# Editing a minibinder against a Bacteroidota outer membrane lipoprotein-sorting protein

Target sequence: MKQFKALVFFLVTASFSASSQTLDEIINKHLDAMGGKEKLKTLNSLIMQASLSVQGNDIPLTMTQVHNKGQRVDISLMGMDNYVIQTPTEGWQFFPIQGQASPEATPAEVLKETEAALDIQSPLLDYAQKGHSAELLQKEDVEGVECFKIKIITRGGMEMTFFIDPSNYYIIKAITKTKASGQEQEQVQTFSDFRKLESGYVFPYSMTGFGPGNLTITDIKVNPQVDEGVFKKPG

Starting minibinder: MLSKEEREEIGKELIEEALELSKEKREFTDEELLEIYKIAYKKFRGKRGVERAISAIAFFYEFFLEYRRKKRAQ

Computed backbone of the complex, before any changes:
């Protein structure tokens, strides 16, 4: 009698574990494909040089990121320096190319909603401990690839849907939805040309979804020293 | 941020206005095109996250390129 109850309990536990393993198994394989959990936890800063291509014309840009502390994009065009800065508590946008005379602050509601964008390790890495929720959805075809589909709602309320290629466990498409600007907005991005660096990290070097622009990485520095003062309001 | 439709409509209007102002004279300089864009865009300046800021630059450059292309065909 006691051994039968222990056996039945063990089988029920194994079945439950197998069911929950489907979502977490896909996430773990994805994280392994990107360099592994422990490697990703050592990713603290990035400086990336990239080319934004519009109708075959390239604009150089620089992206500077410090994990959960800040990010900055610098774009020089027509002799003007444009930038956007985000930290957990403030953001600044200065686009003289678009007629701004001085930097303008990002609304606090937008900063809260998009705080997970400062996570350069992955929103899927320890997502529950970060306050995010994740759900495995039905697979969906992405240009002939039947992808795993994972929806994550970040602590700040940003909704992200990741499409994972089952052949390599890379995220090849993402849909991001936000509402804090007063209107629901959606951005669809695709990712390709994944390269493993000598440091052991994997990055996509080709990205779409920037309006009429496509972004190509031309150089990545992993864990450079970054003066966090670069995230303060200039001037 | 502007919707896709709103950005396309503004872009079309900007190009048409720039072409009309230049039809008898010369191609606008980069500085002149910038002034036209600033006037029209000032009403629609938004606060945005980093990815959408990159998109905003891409839309501006598209306007610049489309004006140049259409002016040379004029």
């Amino acid at each position: 009698m006691k051994q039968f109850k222990a056996l039945v309990f063990f089988l029920v536990t194994a079945s439950f574990s197998a069911s929950s393993q489907t979502l977490d198994e896909i996430i773990n394989k994805h994280l392994d494909a990107m360099g592994g959990k422990e490697k990703l936890k050592t990713l603290n800063s990035l400086i990336m040089q990239a080319s934004l291509s519009v109708q075959g014309n390239d604009i150089p840009l620089t992206m500077t990121q410090v994990h959960n502390k800040g990010q900055r994009v610098d774009i020089s065009l027509m002799g003007m320096d444009n930038y956007v800065i985000q930290t957990p508590t403030e953001g600044w946008q200065f686009f003289p190319i678009q007629g701004q005379a001085s930097p303008e602050a990002t609304p606090a509601e937008v900063l809260k909603e998009t705080e997970a964008a400062l996570d350069i390790q992955s929103p899927l890495l320890d997502y529950a401990q970060k306050g995010h929720s994740a759900e495995l959805l039905q697979k969906e075809d992405v240009e002939g690839v039947e992808c795993f589909k994972i929806k994550i709602i970040t602590r700040g309320g940003m909704e992200m849907t990741f499409f994972i290629d089952p052949s390599n466990y890379y995220i090849i498409k993402a849909i991001t939805k936000t509402k804090a600007s007063g209107q629901e907005q959606e951005q669809v991005q695709t990712f390709s040309d994944f390269r493993k660096l000598e440091s052991g990290y994997v990055f996509p070097y080709s990205m779409t979804g920037f309006g009429p622009g496509n972004l190509t990485i031309t150089d990545i520095k992993v864990n450079p020293q970054v003066d966090e003062g670069v995230f303060k309001k200039p001037g | 941020m502007l919707s896709k439709e709103e950005r396309e409509e503004i872009g079309k209007e900007l190009i048409e206005e720039a072409l009309e102002l230049s039809k008898e004279k010369r191609e606008f300089t980069d500085e002149e095109l910038l002034e036209i864009y600033k006037i029209a865009y000032k009403k629609f300046r938004g606060k945005r996250g980093v990815e959408r800021a990159i998109s905003a630059i891409a839309f501006f450059y598209e306007f610049f390129l489309e004006y140049r292309r259409k002016k040379r065909a004029q």

All structures and outcomes here are computed predictions, not measurements.

## Step 1: S55A+I57L

The predicted effect of S55A+I57L on affinity is detrimental. In helix 3 of the parent, the best design so far, Ser55 meets target Phe210, and Ile57 lies against target Leu52, Ile75, Asn82 and Phe95. The variant cannot be placed reliably, so the cause is unclear. Both edits are dropped.

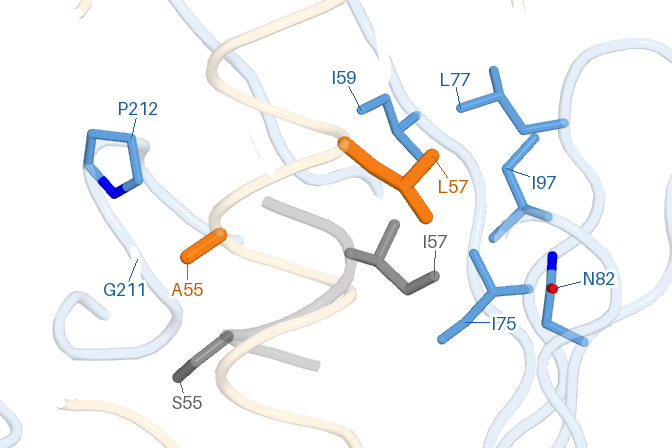
S55A+I57L near target Ile75, Asn82 and Pro212, with old side chains gray, new ones orange and target residues blue. In every panel, a dashed line is a polar contact in that particular model; a bond that most other predictions lack is treated as absent in the text.

## Step 2: L34V+Y41R+G46D

With L34V+Y41R+G46D, the binder is a weaker predicted hit than the parent. In helix 2, Leu34 touches target Met80 and Ile97, and Tyr41 touches target Gln98; loop residue Gly46 grazes target Gln93. A shorter side chain and new charges could each interfere, but no dependable complex emerges. The parent stays.

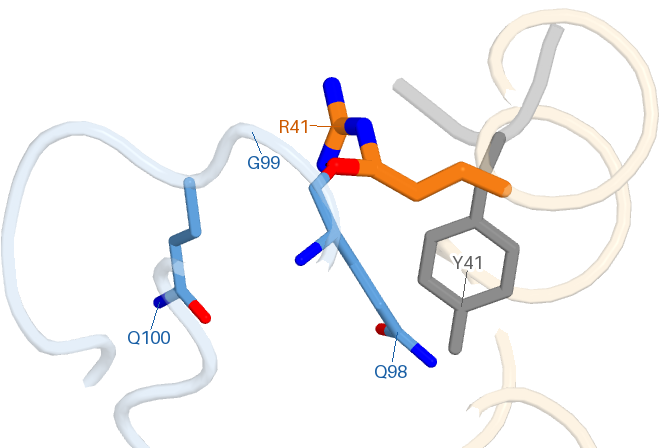
Y41R beside target Gln98, Gly99 and Gln100.

## Step 3: I10E+L14W+K47P

Applied to this binder, I10E+L14W+K47P is predicted to benefit binding. In helix 1, position 10 stays clear of the target, while the large Trp14 ring reaches target Gln98 and Gly99, which leucine does not. Pro47 trades lysine's salt bridge to target Glu104 for nonpolar contact with Pro107 and Val110. The whole binder also shifts, so credit cannot be assigned. All three edits are kept.

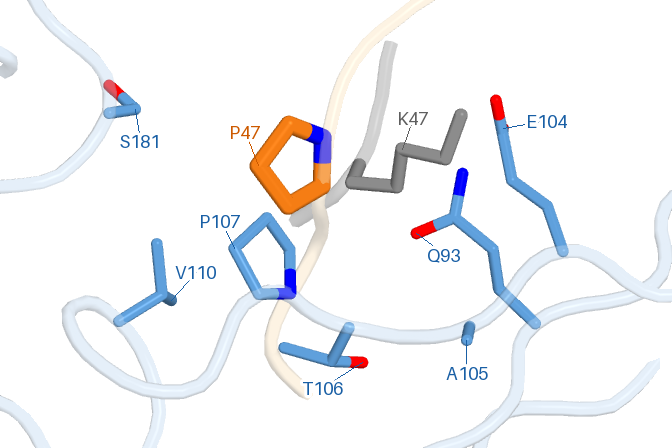
K47P near target Glu104, Pro107 and Val110.

## Step 4: I57L+F59D

If I57L+F59D is made, the binder is expected to bind better. Leu57 retains isoleucine's contacts with target Ile75, Asn82 and Phe95, while Asp59 largely gives up phenylalanine's hold on target Gly211 and Pro212. These contacts do not explain the gain, though elsewhere binder Arg45 regains a salt bridge to target Glu104. Both edits carry forward.

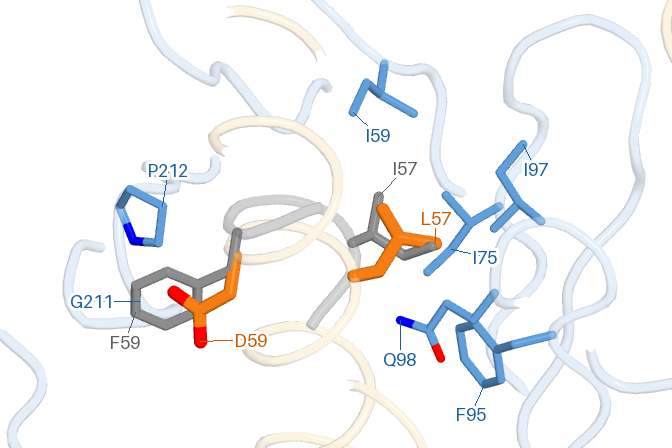
I57L+F59D near target Ile75, Phe95, Gly211 and Pro212.

## Step 5: A58M

A58M likely makes a better binder than the parent. Alanine in this helix 3 position touches only target Pro212, whereas methionine also reaches Leu52 and Ile59. The flexible nonpolar side chain probably fills spare hydrophobic space. The edit is kept.

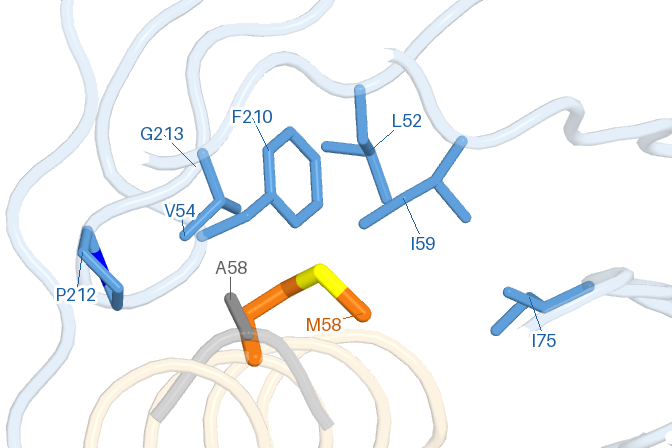
A58M near target Leu52, Ile59 and Pro212.

## Step 6: F44L+F64D+L65I

The predicted effect of F44L+F64D+L65I is strongly detrimental. In the parent, Phe44 of helix 2 skims target Gln98, while Phe64 and Leu65 of helix 3 meet target Met78 and Gln55, respectively. Charged aspartate may be a poor partner for methionine, but the variant's placement is too uncertain to tell. The parent stays.

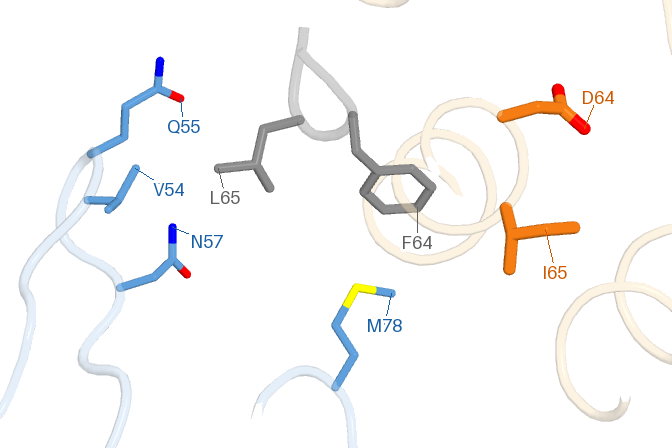
F64D+L65I laid onto the parent's pose, near target Gln55 and Met78.

## Step 7: E51N

With E51N, the binder is a predicted hit comparable to the parent. Glu51 in helix 3 only brushes target Gln187, Gln189 and Phe210. Asparagine settles against Phe210, but binder Ile54 loses target Ile75. The charge seems dispensable here, and the edit is not kept.

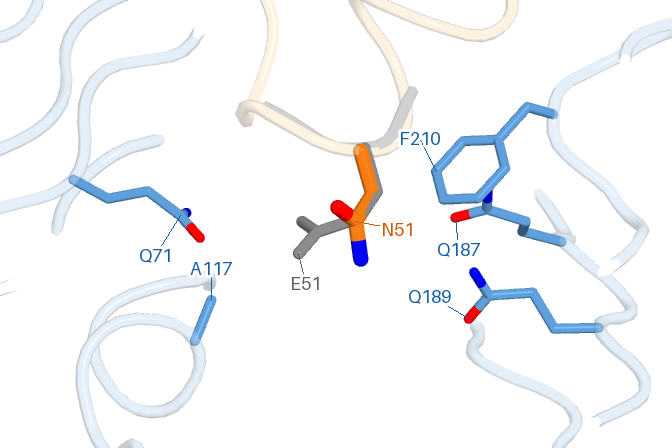
E51N near target Gln187, Gln189 and Phe210.

## Step 8: K25Y+M58A

K25Y+M58A is predicted to benefit binding greatly. Loop residue Lys25 has no lasting target contact, but tyrosine lies against target Met78, Met80 and Ile97 and hydrogen-bonds to the Ile97 backbone. Neighboring binder Ser22 and Glu24 also engage target Met78. Ala58 gives up target Leu52 and Ile59.

Because M58A undoes step 5, this variant differs from the step 4 design only by K25Y, isolating tyrosine's benefit. Its ring and hydroxyl plausibly suit a nonpolar patch with exposed backbone. Both edits carry forward.

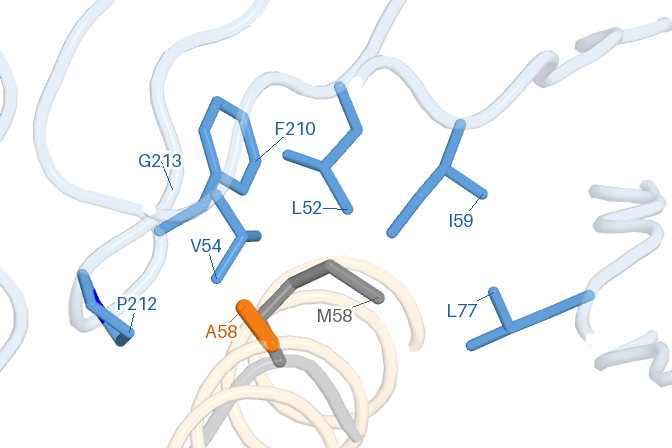
M58A near target Leu52, Ile59 and Pro212.

## Step 9: E10W+L57Y

If E10W+L57Y is made, the binder is expected to bind much worse. The parent's Glu10 touches target Ala101, and its Leu57 nestles among target Ile75, Asn82, Phe95 and Ile97. Tyrosine may overfill that space, though without a credible complex neither edit can be blamed. Both are dropped.

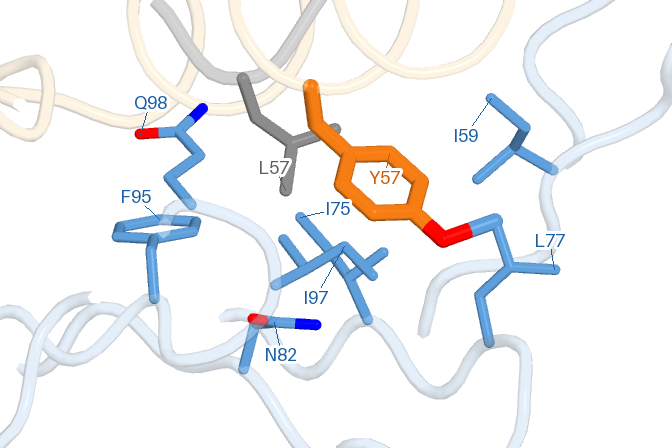
L57Y among target Ile75, Asn82, Phe95 and Ile97.

## Step 10: P47L+S55A+F63W

P47L+S55A+F63W likely makes a better binder. Leu47 retains proline's contact with target Pro107 and adds Gln93. Ala55 stays against target Phe210 but loses serine's hydrogen bond to Gln187. Position 63 in helix 3 remains off the interface. Leucine's reach may help, but no edit is isolated. All are kept, so both edits rejected in step 1 now belong to the parent: context matters.

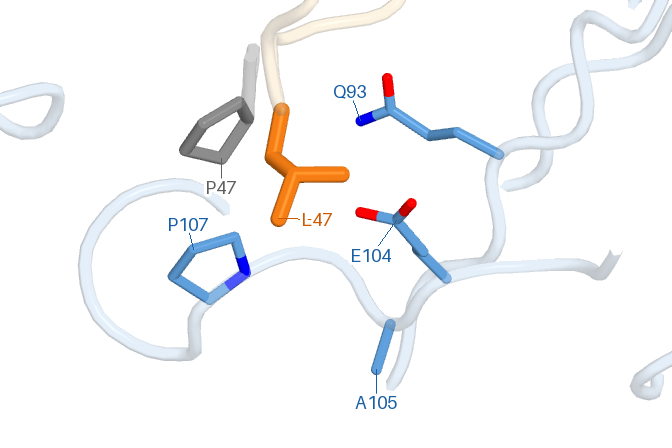
P47L near target Gln93 and Pro107.

## Step 11: E10P+E24Q+I54G

The expected effect of E10P+E24Q+I54G on affinity is severely detrimental. In the parent, Glu10 hydrogen-bonds to the backbone of target Ala101, Glu24 touches target Met78, and Ile54 fills a hollow lined by target Leu52, Leu61, Val73 and Phe210. Glycine would empty that hollow, and proline could disrupt helix 1. No trustworthy complex distinguishes these possibilities. The parent stays.

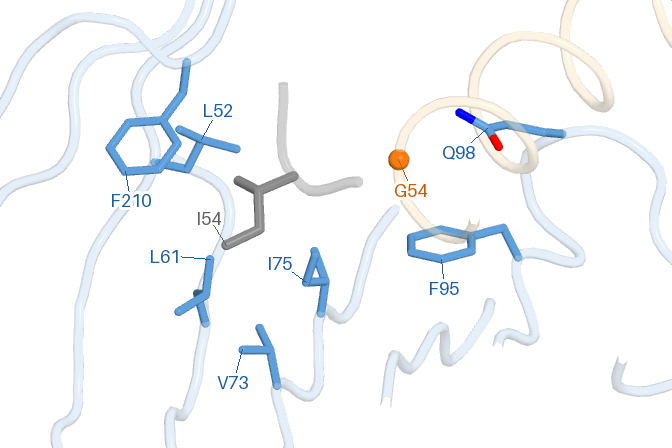
I54G laid onto the parent's pose, among target Leu52, Leu61, Val73 and Phe210.

## Step 12: E13Q

With E13Q, the predicted hit is comparable to the parent. Glutamine firms up a faint contact between this helix 1 position and target Ala101. The site appears peripheral and indifferent to losing the charge. The edit is not kept.

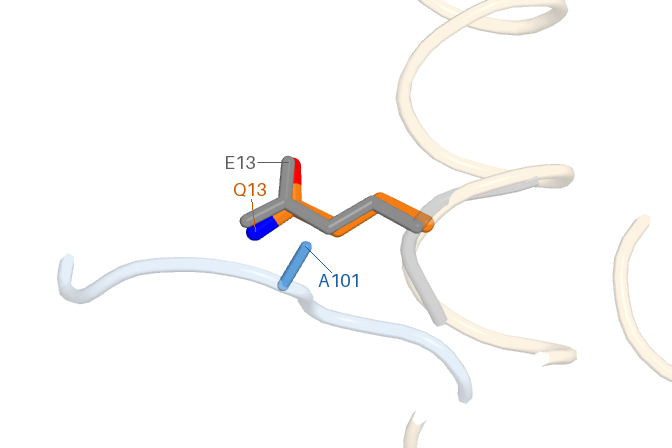
E13Q beside target Ala101.

## Step 13: E51Q+A55T

E51Q+A55T is predicted to be neutral for binding. Gln51 loses glutamate's hydrogen bond to target Gln189 and loosens against Phe210. Thr55 retains alanine's contact with target Phe210 and adds a hydrogen bond to Gln187. Loss and gain may cancel, and the parent stays.

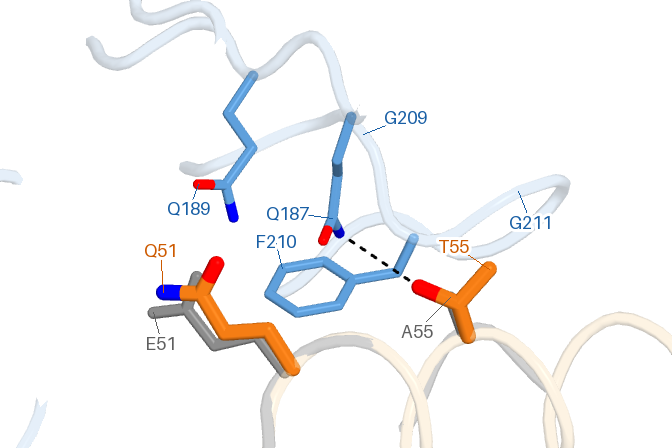
E51Q+A55T near target Gln187, Gln189 and Phe210.

## Step 14: S22V+L47Y

If S22V+L47Y is made, the binder is expected to bind worse. Val22 touches target Met78, Met80 and Ile97 but lacks serine's hydroxyl, which bonds to the Met78 backbone. Tyr47 exchanges target Gln93 and Pro107 for Thr106. Binder Tyr25 also loses target Met80, so either edit may unsettle its loop. Both are dropped.

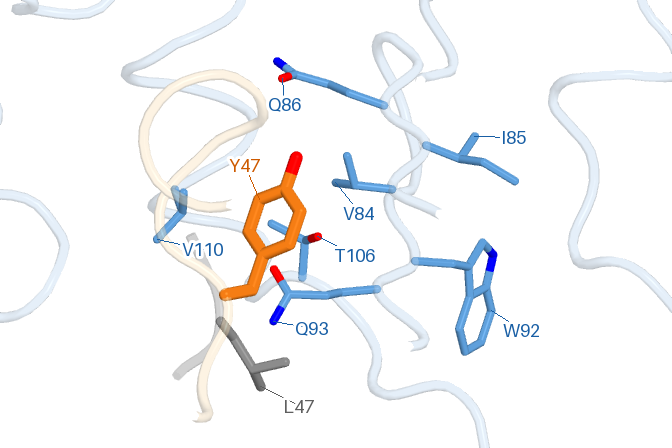
L47Y near target Gln93 and Thr106.

## Step 15: E10N

E10N likely makes a poorer binder. Glu10 touches target Gln100 and Ala101 and hydrogen-bonds to the Ala101 backbone, whereas the shorter asparagine makes no stable contact. Those interactions apparently outweigh any repulsion from nearby target Glu104. Glutamate stays.

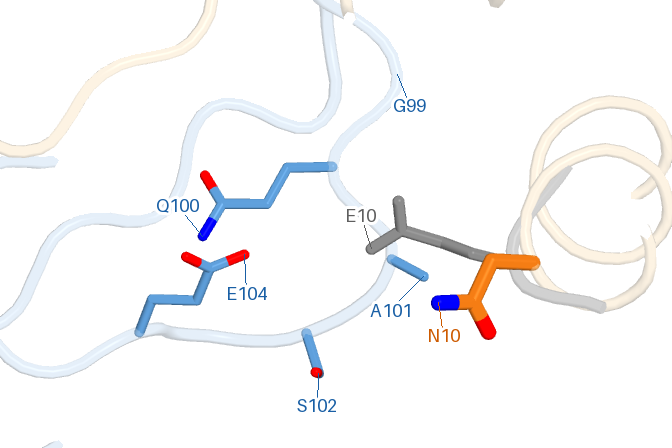
E10N near target Gln100, Ala101 and Glu104.

## Step 16: E24I+Y25L

The predicted effect of E24I+Y25L is strongly detrimental. Ile24 only grazes target Met78, and Leu25 loses all of tyrosine's contacts, including the hydrogen bond to target Ile97. Binder Glu10 also disengages. Although the edits are not separated, the result fits step 8 and suggests that hydrophobicity alone is insufficient here. The parent stays.

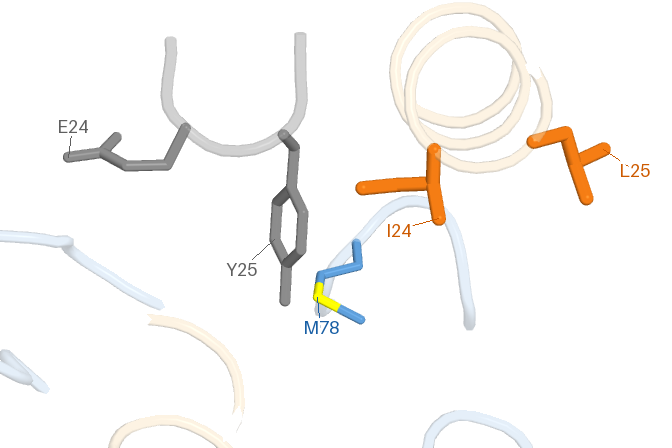
E24I+Y25L beside target Met78, with the parent laid onto the new pose.

## Step 17: E24F+L47S+A55Y

With E24F+L47S+A55Y, the binder is a far weaker predicted hit. The parent's Glu24 meets target Met78, its Leu47 meets Gln93 and Pro107, and its Ala55 meets Phe210. Serine offers less nonpolar surface and the new rings may crowd their sites, but the modelled complex is too uncertain to confirm either idea. The edits are dropped.

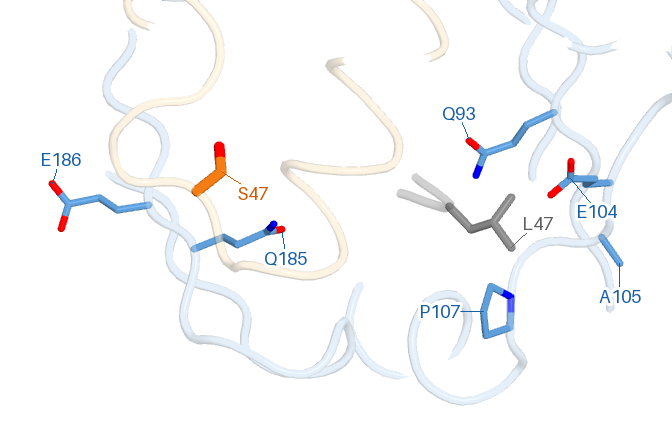
L47S laid onto the parent's pose, near target Gln93 and Pro107.

## The resulting design

The step 10 design is the best overall, with predicted binding far better than the start. It carries I10E+L14W+K25Y+K47L+S55A+I57L+F59D+F63W.

Final sequence: MLSKEEREEEGKEWIEEALELSKEYREFTDEELLEIYKIAYKKFRGLRGVERAIAALADFYEWFLEYRRKKRAQ

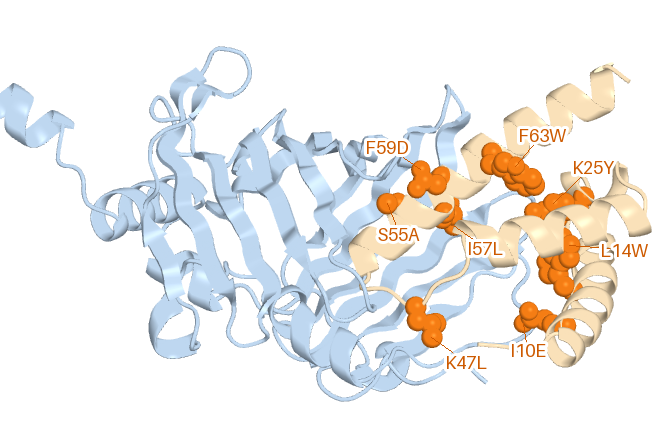
The final complex, with the target pale blue, the binder pale orange and side chains that differ from the start as orange spheres.

## What this target wants

The predictions favor a largely nonpolar helix 3 face against the target's strands. Binder Val50, Ile54 and Leu57 supply aliphatic side chains for the surface around target Leu52, Val73, Ile75 and Phe95, while binder Phe60, Tyr61 and Phe64 extend the contact to target Ile97, Ile59 and Met78. Small residues suit binder position 55, and methionine at 58 helps in the one setting where it is tested alone.

Around that core, the clearest predicted gain comes from binder Tyr25, which combines contact with target Met78 and Met80 with a backbone hydrogen bond to Ile97. The models also favor binder Glu10 reaching target Ala101, and the best design places Ser22 at target Met78, Trp14 at Gly99 and Leu47 at Pro107. Binder positions 13 and 51 tolerate the amide replacements tried.

The predictions argue against shortening binder Glu10 to asparagine. Other warnings are tentative because they come from combined edits: avoid replacing Tyr25 with leucine, emptying position 54, putting aromatic rings at 55 or 57, or placing aspartate at 64.